# A nanobody against a RelE/ParE family toxin

A glutamate on a helix, lying between two isoleucines, marks this site on a type II toxin-antitoxin RelE/ParE family toxin from Pseudomonadota. All structures and binding effects described here were predicted by a model, and none is an experimental finding.

Target: MSAYHVEIAPGAERDIQEAFLWYVERNRLMADAFRAEVFDSIDRVGTSPLGKAADTLGNRSRVLHRFPYSVVYEVTENTVTILAVAHHRRLPGYWRAKTQR

Starting nanobody: DVQLVESGGGVVQPGGSLRLSCVASGYTDLPFNAGWYRQAPGKEREKVAHIWWFGYALYADSAKGRFTISRDESKNTVYLQMNSLRPEDTAAYYCRARDGDGTAEYWGQGTLVTVSS

Here is the predicted structure of the unmutated complex.
Amino acid sequence: MSAYHVEIAPGAERDIQEAFLWYVERNRLMADAFRAEVFDSIDRVGTSPLGKAADTLGNRSRVLHRFPYSVVYEVTENTVTILAVAHHRRLPGYWRAKTQR
Amino acid sequence: DVQLVESGGGVVQPGGSLRLSCVASGYTDLPFNAGWYRQAPGKEREKVAHIWWFGYALYADSAKGRFTISRDESKNTVYLQMNSLRPEDTAAYYCRARDGDGTAEYWGQGTLVTVSS
Repeated sequence: MSAYHVEIAPGAERDIQEAFLWYVERNRLMADAFRAEVFDSIDRVGTSPLGKAADTLGNRSRVLHRFPYSVVYEVTENTVTILAVAHHRRLPGYWRAKTQR
Repeated sequence: DVQLVESGGGVVQPGGSLRLSCVASGYTDLPFNAGWYRQAPGKEREKVAHIWWFGYALYADSAKGRFTISRDESKNTVYLQMNSLRPEDTAAYYCRARDGDGTAEYWGQGTLVTVSS
């Protein structure tokens, strides 16, 4: 097995939903593009999760190409957990409270 | 109320294929996640595949490479394409849906898949 097991935390799913619905109300083509980029980013993270350096809290991130969001994740053995899909203006670490609740 | 109706089960020989469908009714235009579970006689129900509303899919190890979950948003339908079926895939297959915030969960009544010669 060359691929990691991917898990998506409830907070990350909520982040994606909130962003998607925001774009739907403004521009459906951008909403569809956002959803597609999130999908591609999660897939790439699940395939090669160690290509990004971990920070001091063990978090790694991948920036989306066309949107001011990053996929934030952690790696534990063979599992990649998607913690957040964070808008770049949000406070770092907000996802820790969501995932622990 | 939300209702899930599975179809597409049946009897098939080893190596055959089946396509299961799960039609959801009563949903608004809110996103929902979906999955397929199965339960063989005398065994616990196990997850087979899951697909989030944004299209990302995951599979149990027993299903990888043989099964594909997909969805058609225009028909509120989730599919499970099952290829290269084996006798150990014999089970009742259940569709599960969960809204995007995870507060509500729905199950279908199941469709039987039998793989035997």

Numbering is sequential along each chain, rather than by an antibody scheme. Initially, the binder's N33 and R98 made polar contacts with that glutamate, target E13, while CDR2 laid W52, W53, F54 and Y56 across a largely hydrophobic patch. At each step, a script made swaps in the incumbent, the best design so far, and the result was compared with it.

## Step 1: W52Y and W53I

W52Y and W53I, in CDR2, came out ahead in the prediction and were kept. Y52 preserved the packing on target I8 and E13. I53 still lay against target I16 and Q17, but traded F20 and R35 for F39 and a backbone hydrogen bond to E13.

The pose shifted: binder F54 left target I8 and I42 for F20 and F39, and binder Y56 left target V6 and gained a hydrogen bond to D43. Together, the smaller side chains may have let the loop settle better.

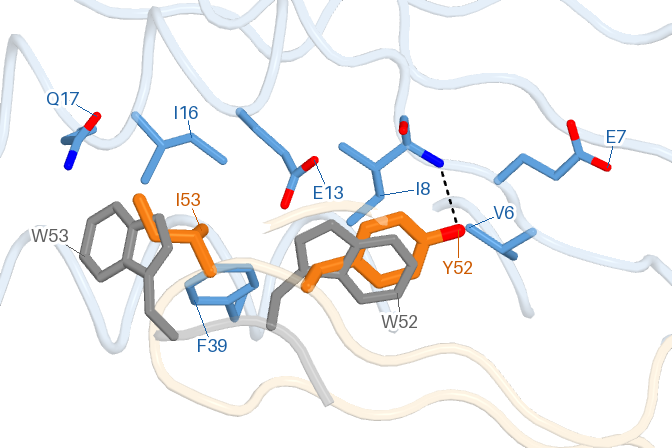
W53I and W52Y near target I8, E13, I16 and Q17, with old side chains gray, new ones orange and target residues blue. Only one of the repeated predictions is pictured each time, with dashes for its possible hydrogen bonds; the text follows the consensus of the predictions, so the two can differ.

## Step 2: F32W, Y56S and G102F

F32W (CDR1), Y56S (CDR2) and G102F (CDR3) scored far below the incumbent, with no reliable pose. Binder F32 and G102 had only grazed the target, whereas Y56 had covered target I8, F39 and I42 and bonded to D43. Serine could hardly span that surface, although the added bulk elsewhere may also have hurt.

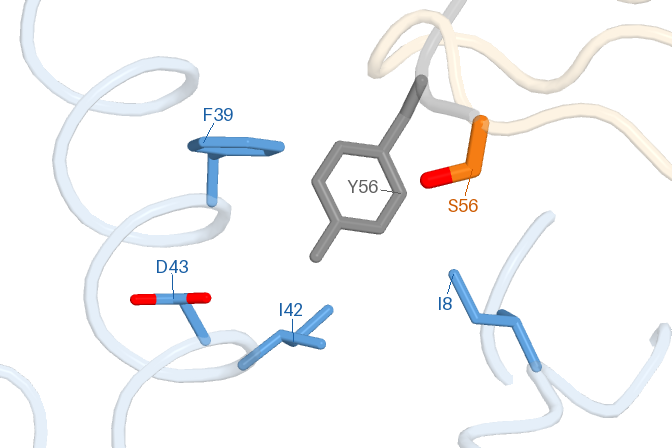
Y56S with target I8, F39, I42 and D43.

## Step 3: Y52K and F54V

Y52K and F54V were predicted to be very harmful, leaving the binder's placement uncertain. Lysine put a charge where a ring had rested on target I8 and E13, and valine offered less reach toward target F20, R35 and F39. Either could have weakened the hydrophobic fit.

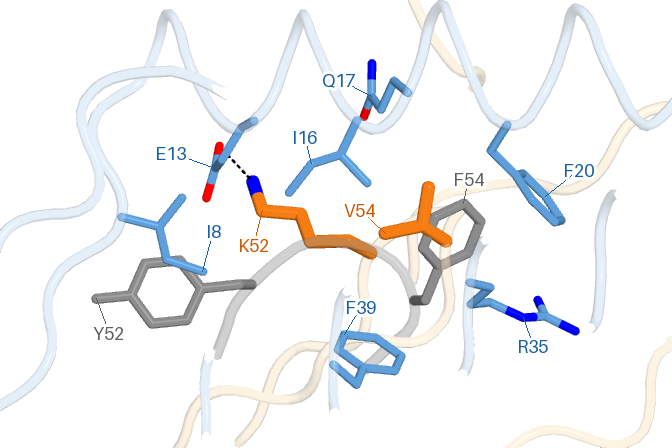
F54V and Y52K with target I8, E13, F20, R35 and F39.

## Step 4: Y52F and Y56F

Y52F and Y56F were strongly disfavored by the calculation, and no dependable pose emerged. Both rings remained and only their hydroxyls were removed, suggesting that shape alone was insufficient. The hydroxyl of binder Y56, the likely partner of target D43, was the more evident loss.

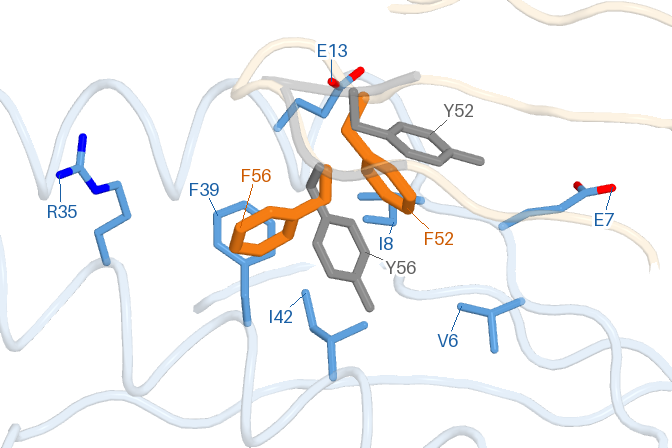
Y56F and Y52F, laid onto the earlier pose, near target I8, E13, F39 and I42.

## Step 5: F32T, I53H and R98D

F32T, I53H and R98D (CDR3) fell far behind in the prediction, without a trustworthy pose. Histidine brought a polar ring where isoleucine had fitted against target I16, Q17 and F39. Binder F32 and R98 made only glancing contacts at this stage, but aspartate at 98 may have been repelled by target E13.

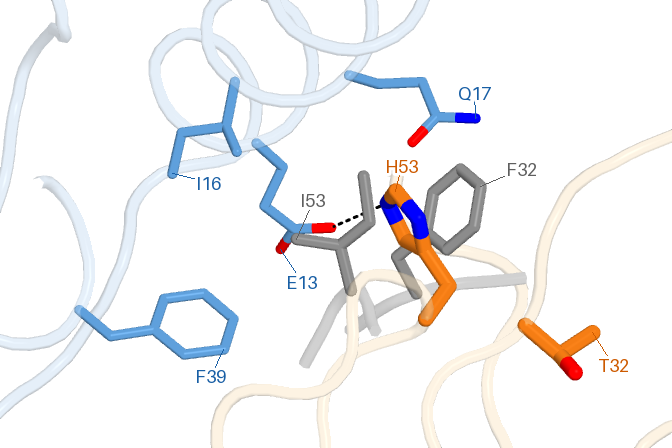
I53H and F32T with target E13, I16, Q17 and F39.

## Step 6: F32V and G102R

F32V and G102R were predicted to be neutral and were not kept. Valine gave up faint contacts with target E13 and Q17, arginine packed against target P10, and binder I53 slipped off target F39. Both edited positions appeared peripheral.

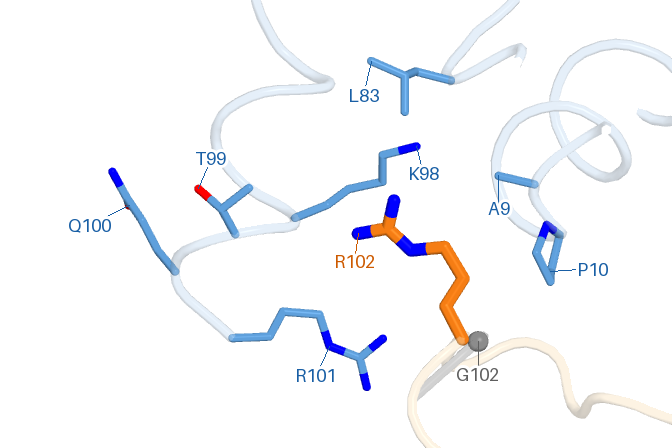
G102R with target A9, P10 and R101.

## Step 7: N33S, G100L and T103D

N33S in CDR1, with G100L and T103D in CDR3, scored above the incumbent and replaced it. Serine hydrogen-bonded to target E13, which asparagine had by then only brushed. Where glycine had made little contact, leucine packed on target E13 and bonded through its backbone to R14. D103 came just within reach of target P10 and R14.

Binder R98 also settled onto target P10, though I53 lost target F39. Closer engagement of the helix around E13 plausibly explained the gain, but no single swap could be credited.

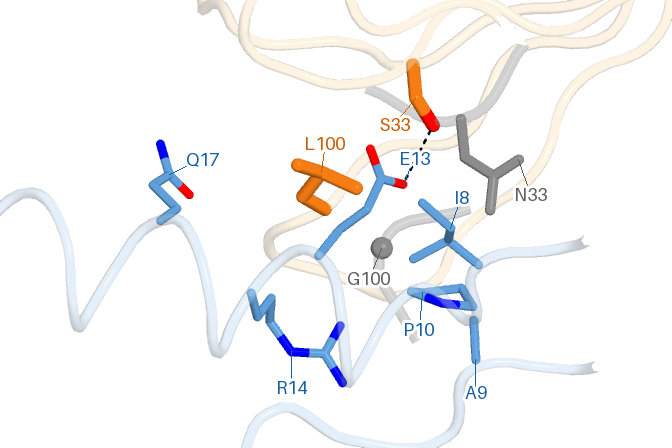
G100L and N33S with target P10, E13 and R14.

## Step 8: Y56R and L58F

Y56R and L58F, both in CDR2, were predicted to be highly deleterious. Arginine formed a salt bridge with target D43 and retained F39, but lost I8 and I42. F58 rested on target V6, as leucine had. The charge pair apparently could not repay the lost hydrophobic coverage.

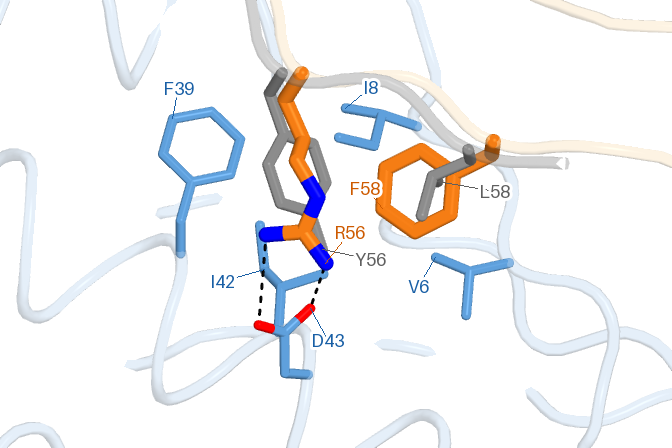
Y56R and L58F with target V6, I8, F39, I42 and D43.

## Step 9: Y52I and L58H

Y52I and L58H scored far below the incumbent, and the model could not place the binder reliably. Binder Y52 had by now added a hydrogen bond to the backbone of target I8, which an isoleucine side chain could not make. Histidine also replaced the nonpolar contact with target V6, so the cause remained uncertain.

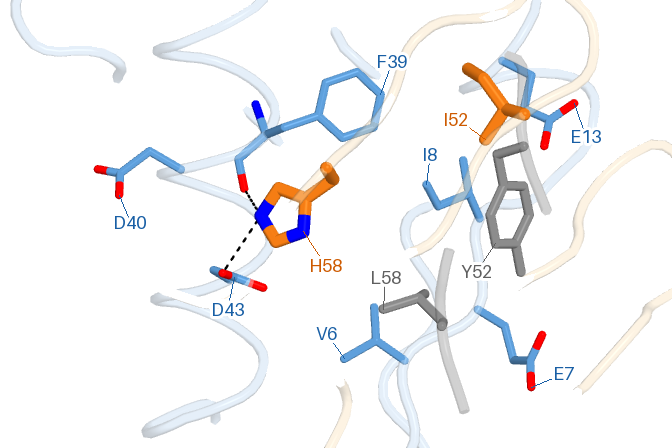
Y52I and L58H with target V6, E7, I8 and E13.

## Step 10: Y52W, I53H and L100Y

Y52W, I53H and L100Y came out far behind in the prediction, with the pose unresolved. All three put larger side chains where the binder met target E13, so crowding was plausible. Tryptophan at 52 had been accommodated at the start, but it lacked the hydroxyl positioned for the backbone of target I8.

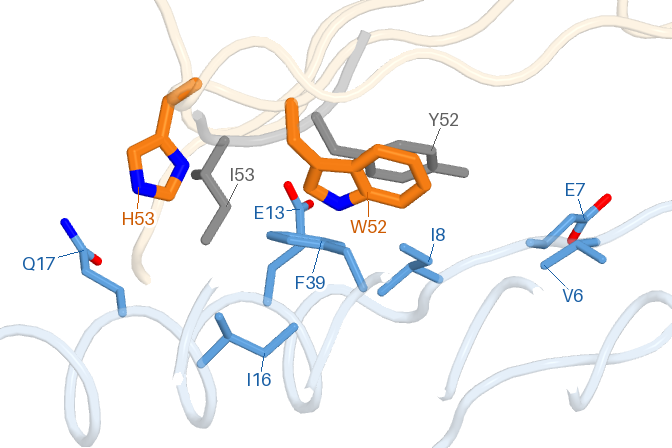
Y52W and I53H, laid onto the earlier pose, with target I8, E13, I16 and Q17.

## Step 11: Y52M, Y56E and D103Q

The calculation strongly disfavored Y52M, Y56E and D103Q and found no convincing pose. Both CDR2 tyrosines were lost, and glutamate placed a negative charge where Y56 had met target D43 and its hydrophobic neighbors. These changes seemed likelier causes than altering the marginal binder D103.

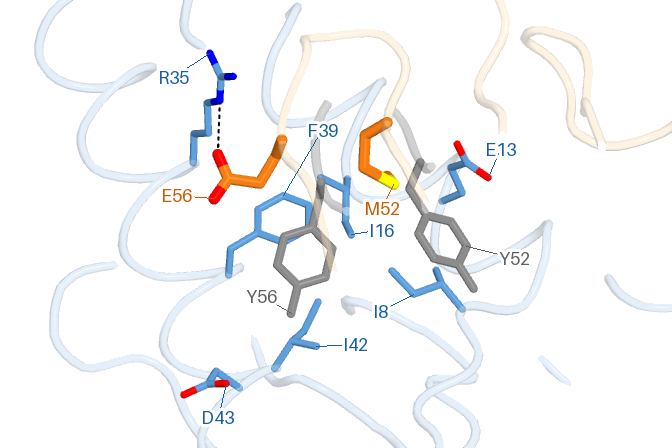
Y56E and Y52M with target I8, E13, F39, I42 and D43.

## Step 12: F54L and Y56R

F54L and Y56R were predicted to be very harmful. Leucine maintained the packing on target F20, R35 and F39 and added a backbone hydrogen bond to R35. Arginine again paired with target D43 while abandoning I8 and I42, and binder I53 lost target I16. The repeated pattern cast suspicion on Y56R.

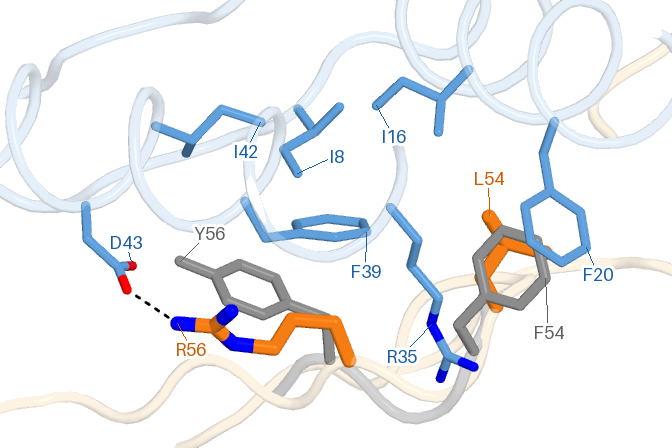
F54L and Y56R with target F20, R35, F39, I42 and D43.

## Step 13: F54L and L58N

F54L and L58N were predicted to be beneficial and were adopted. Leucine kept target F20 and R35 and exchanged F39 for I16, which binder I53 released. Asparagine replaced side-chain packing on target V6 with a hydrogen bond to its backbone, a suitable interaction for an exposed strand. The individual contributions were not separated, but F54L's presence here further implicated Y56R in step 12.

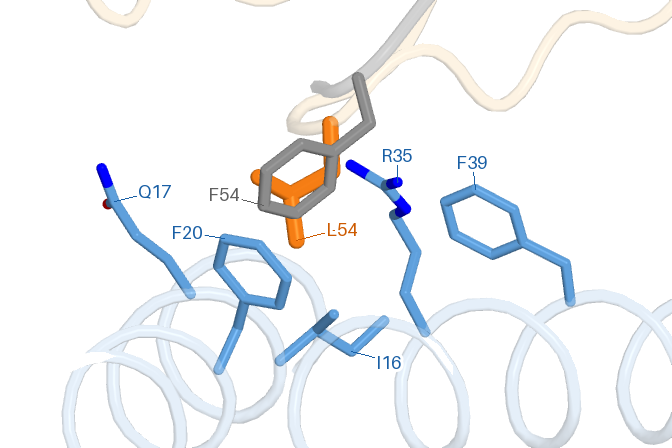
F54L with target I16, F20, R35 and F39.

## Step 14: G55D

G55D, in CDR2, was favored by the calculation and entered the incumbent. Glycine had skimmed target F39, and aspartate only skimmed target R35, forming no salt bridge. Its neighbors gained more: binder I53 recovered target I16, while L54 added target F39 and a backbone hydrogen bond to R35. This lone swap may have worked by adjusting the loop or through longer-range attraction to the arginine.

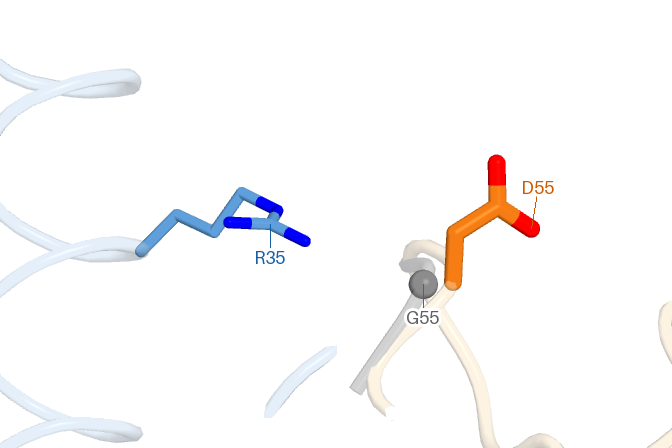
G55D beside target R35.

## Step 15: G102S

G102S was predicted to be harmless but offered no gain, and was set aside. Neither glycine nor serine at this CDR3 position held a lasting contact with the target.

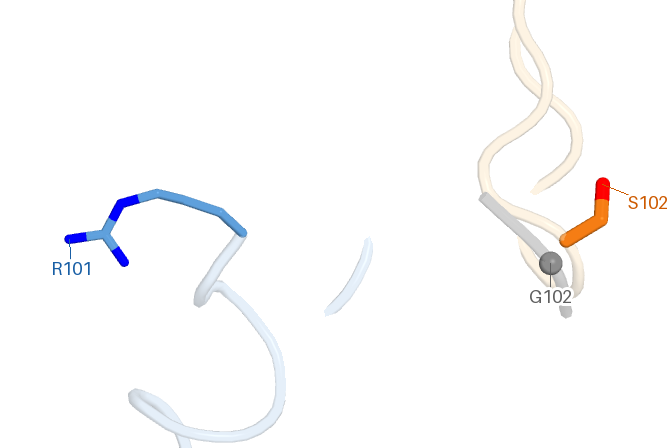
G102S with target R101.

## Step 16: Y52F and Y56F

Y52F and Y56F, repeated on the newer incumbent, scored far below it. This time a pose was obtained, and both rings kept their packing. Position 52, however, lost hydrogen bonds to target E7 and the I8 backbone, and position 56 lost its bond to target D43. Framework K47 of the binder also stopped packing on target E7. The hydroxyls evidently mattered as a pair, though their separate shares were unknown.

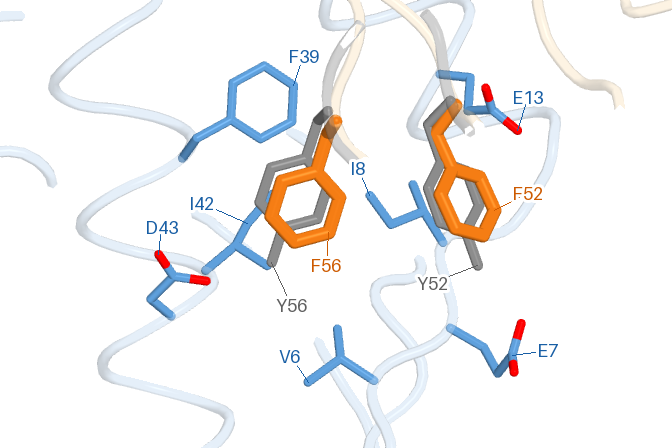
Y56F and Y52F with target E7, I8, E13, F39, I42 and D43.

## Step 17: P31S and A34G

P31S and A34G, in CDR1, came out level in the prediction and were not retained. Serine hydrogen-bonded to target Q17 where proline had packed against it, apparently an even exchange. Position 34 had no persistent target contact in either form.

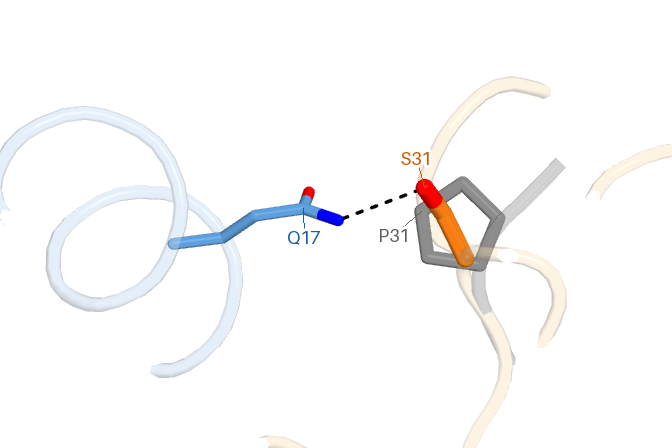
P31S beside target Q17.

## Step 18: A104E

A104E was predicted to be neutral, and the incumbent stood. This CDR3 position made no stable target contact before or after, so the new charge presumably had no partner.

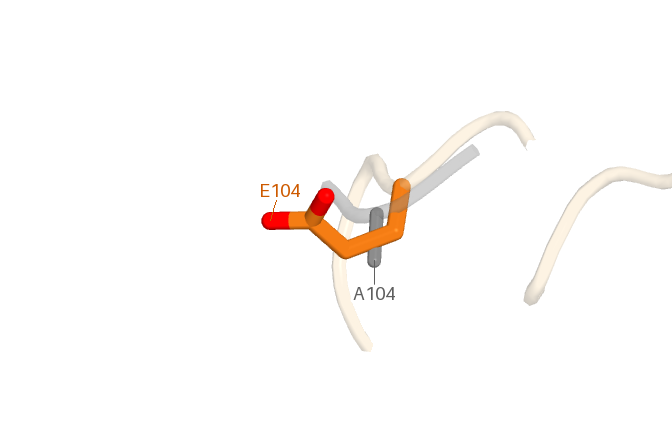
A104E, with no target residue near enough to be drawn.

## Step 19: I53S and L100A

I53S and L100A were predicted to be highly deleterious. Both backbone hydrogen bonds survived, and serine added a bond to the backbone of target E13. But position 53 lost its packing on target E13, I16 and Q17, and position 100 its packing on P10 and E13. Binder P31 also left target Q17. Hydrogen bonds apparently could not substitute for side chains covering the helix.

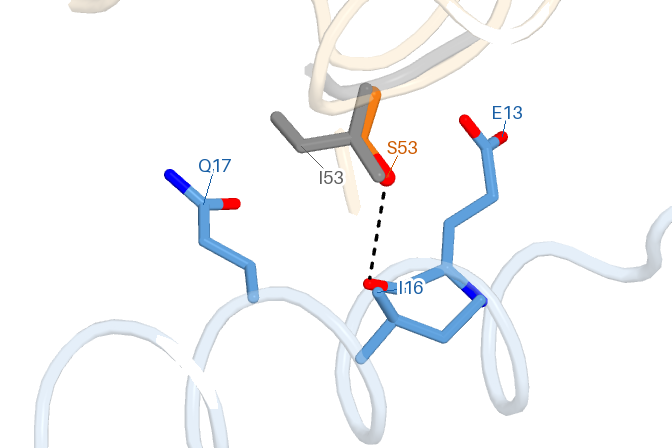
I53S with target E13, I16 and Q17.

## The resulting design

The best design, from step 14, carried N33S, W52Y, W53I, F54L, G55D, L58N, G100L and T103D. It scored far above the start, with a confidently predicted interface.

Final nanobody: DVQLVESGGGVVQPGGSLRLSCVASGYTDLPFSAGWYRQAPGKEREKVAHIYILDYANYADSAKGRFTISRDESKNTVYLQMNSLRPEDTAAYYCRARDLDGDAEYWGQGTLVTVSS

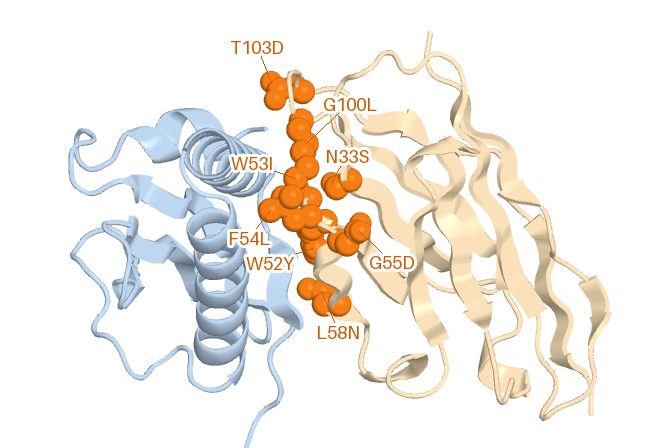
The whole final complex, with the target pale blue, the binder pale orange and side chains that differ from the start as orange spheres.

## What this target wants from a binder

The predictions favored hydrophobic packing combined with well-placed hydrogen bonds, chiefly from CDR2. Tyrosine supplied both at binder position 52, against target E7, I8 and E13, and at 56, against target I8, F39, I42 and D43. Medium aliphatic side chains suited binder position 53, on target I16 and Q17; position 54, on target F20, R35 and F39; and position 100, on target P10 and E13.

Polar groups completed the modelled interface. Binder S33 and R98 engaged target E13, binder N58 bonded to the target's V6 backbone, and binder K47 and D103 formed salt bridges with target E7 and R101, respectively. Aspartate was preferred to glycine at binder position 55, while 102 and 104 tolerated polar swaps without benefit.

Although most swaps were tested in combination, the predictions argued against removing the tyrosine hydroxyls, trading the ring at 56 for a charge, introducing histidine at 53, or shrinking 53 and 100 together. An added salt bridge or hydrogen bond was not enough where substantial packing was lost.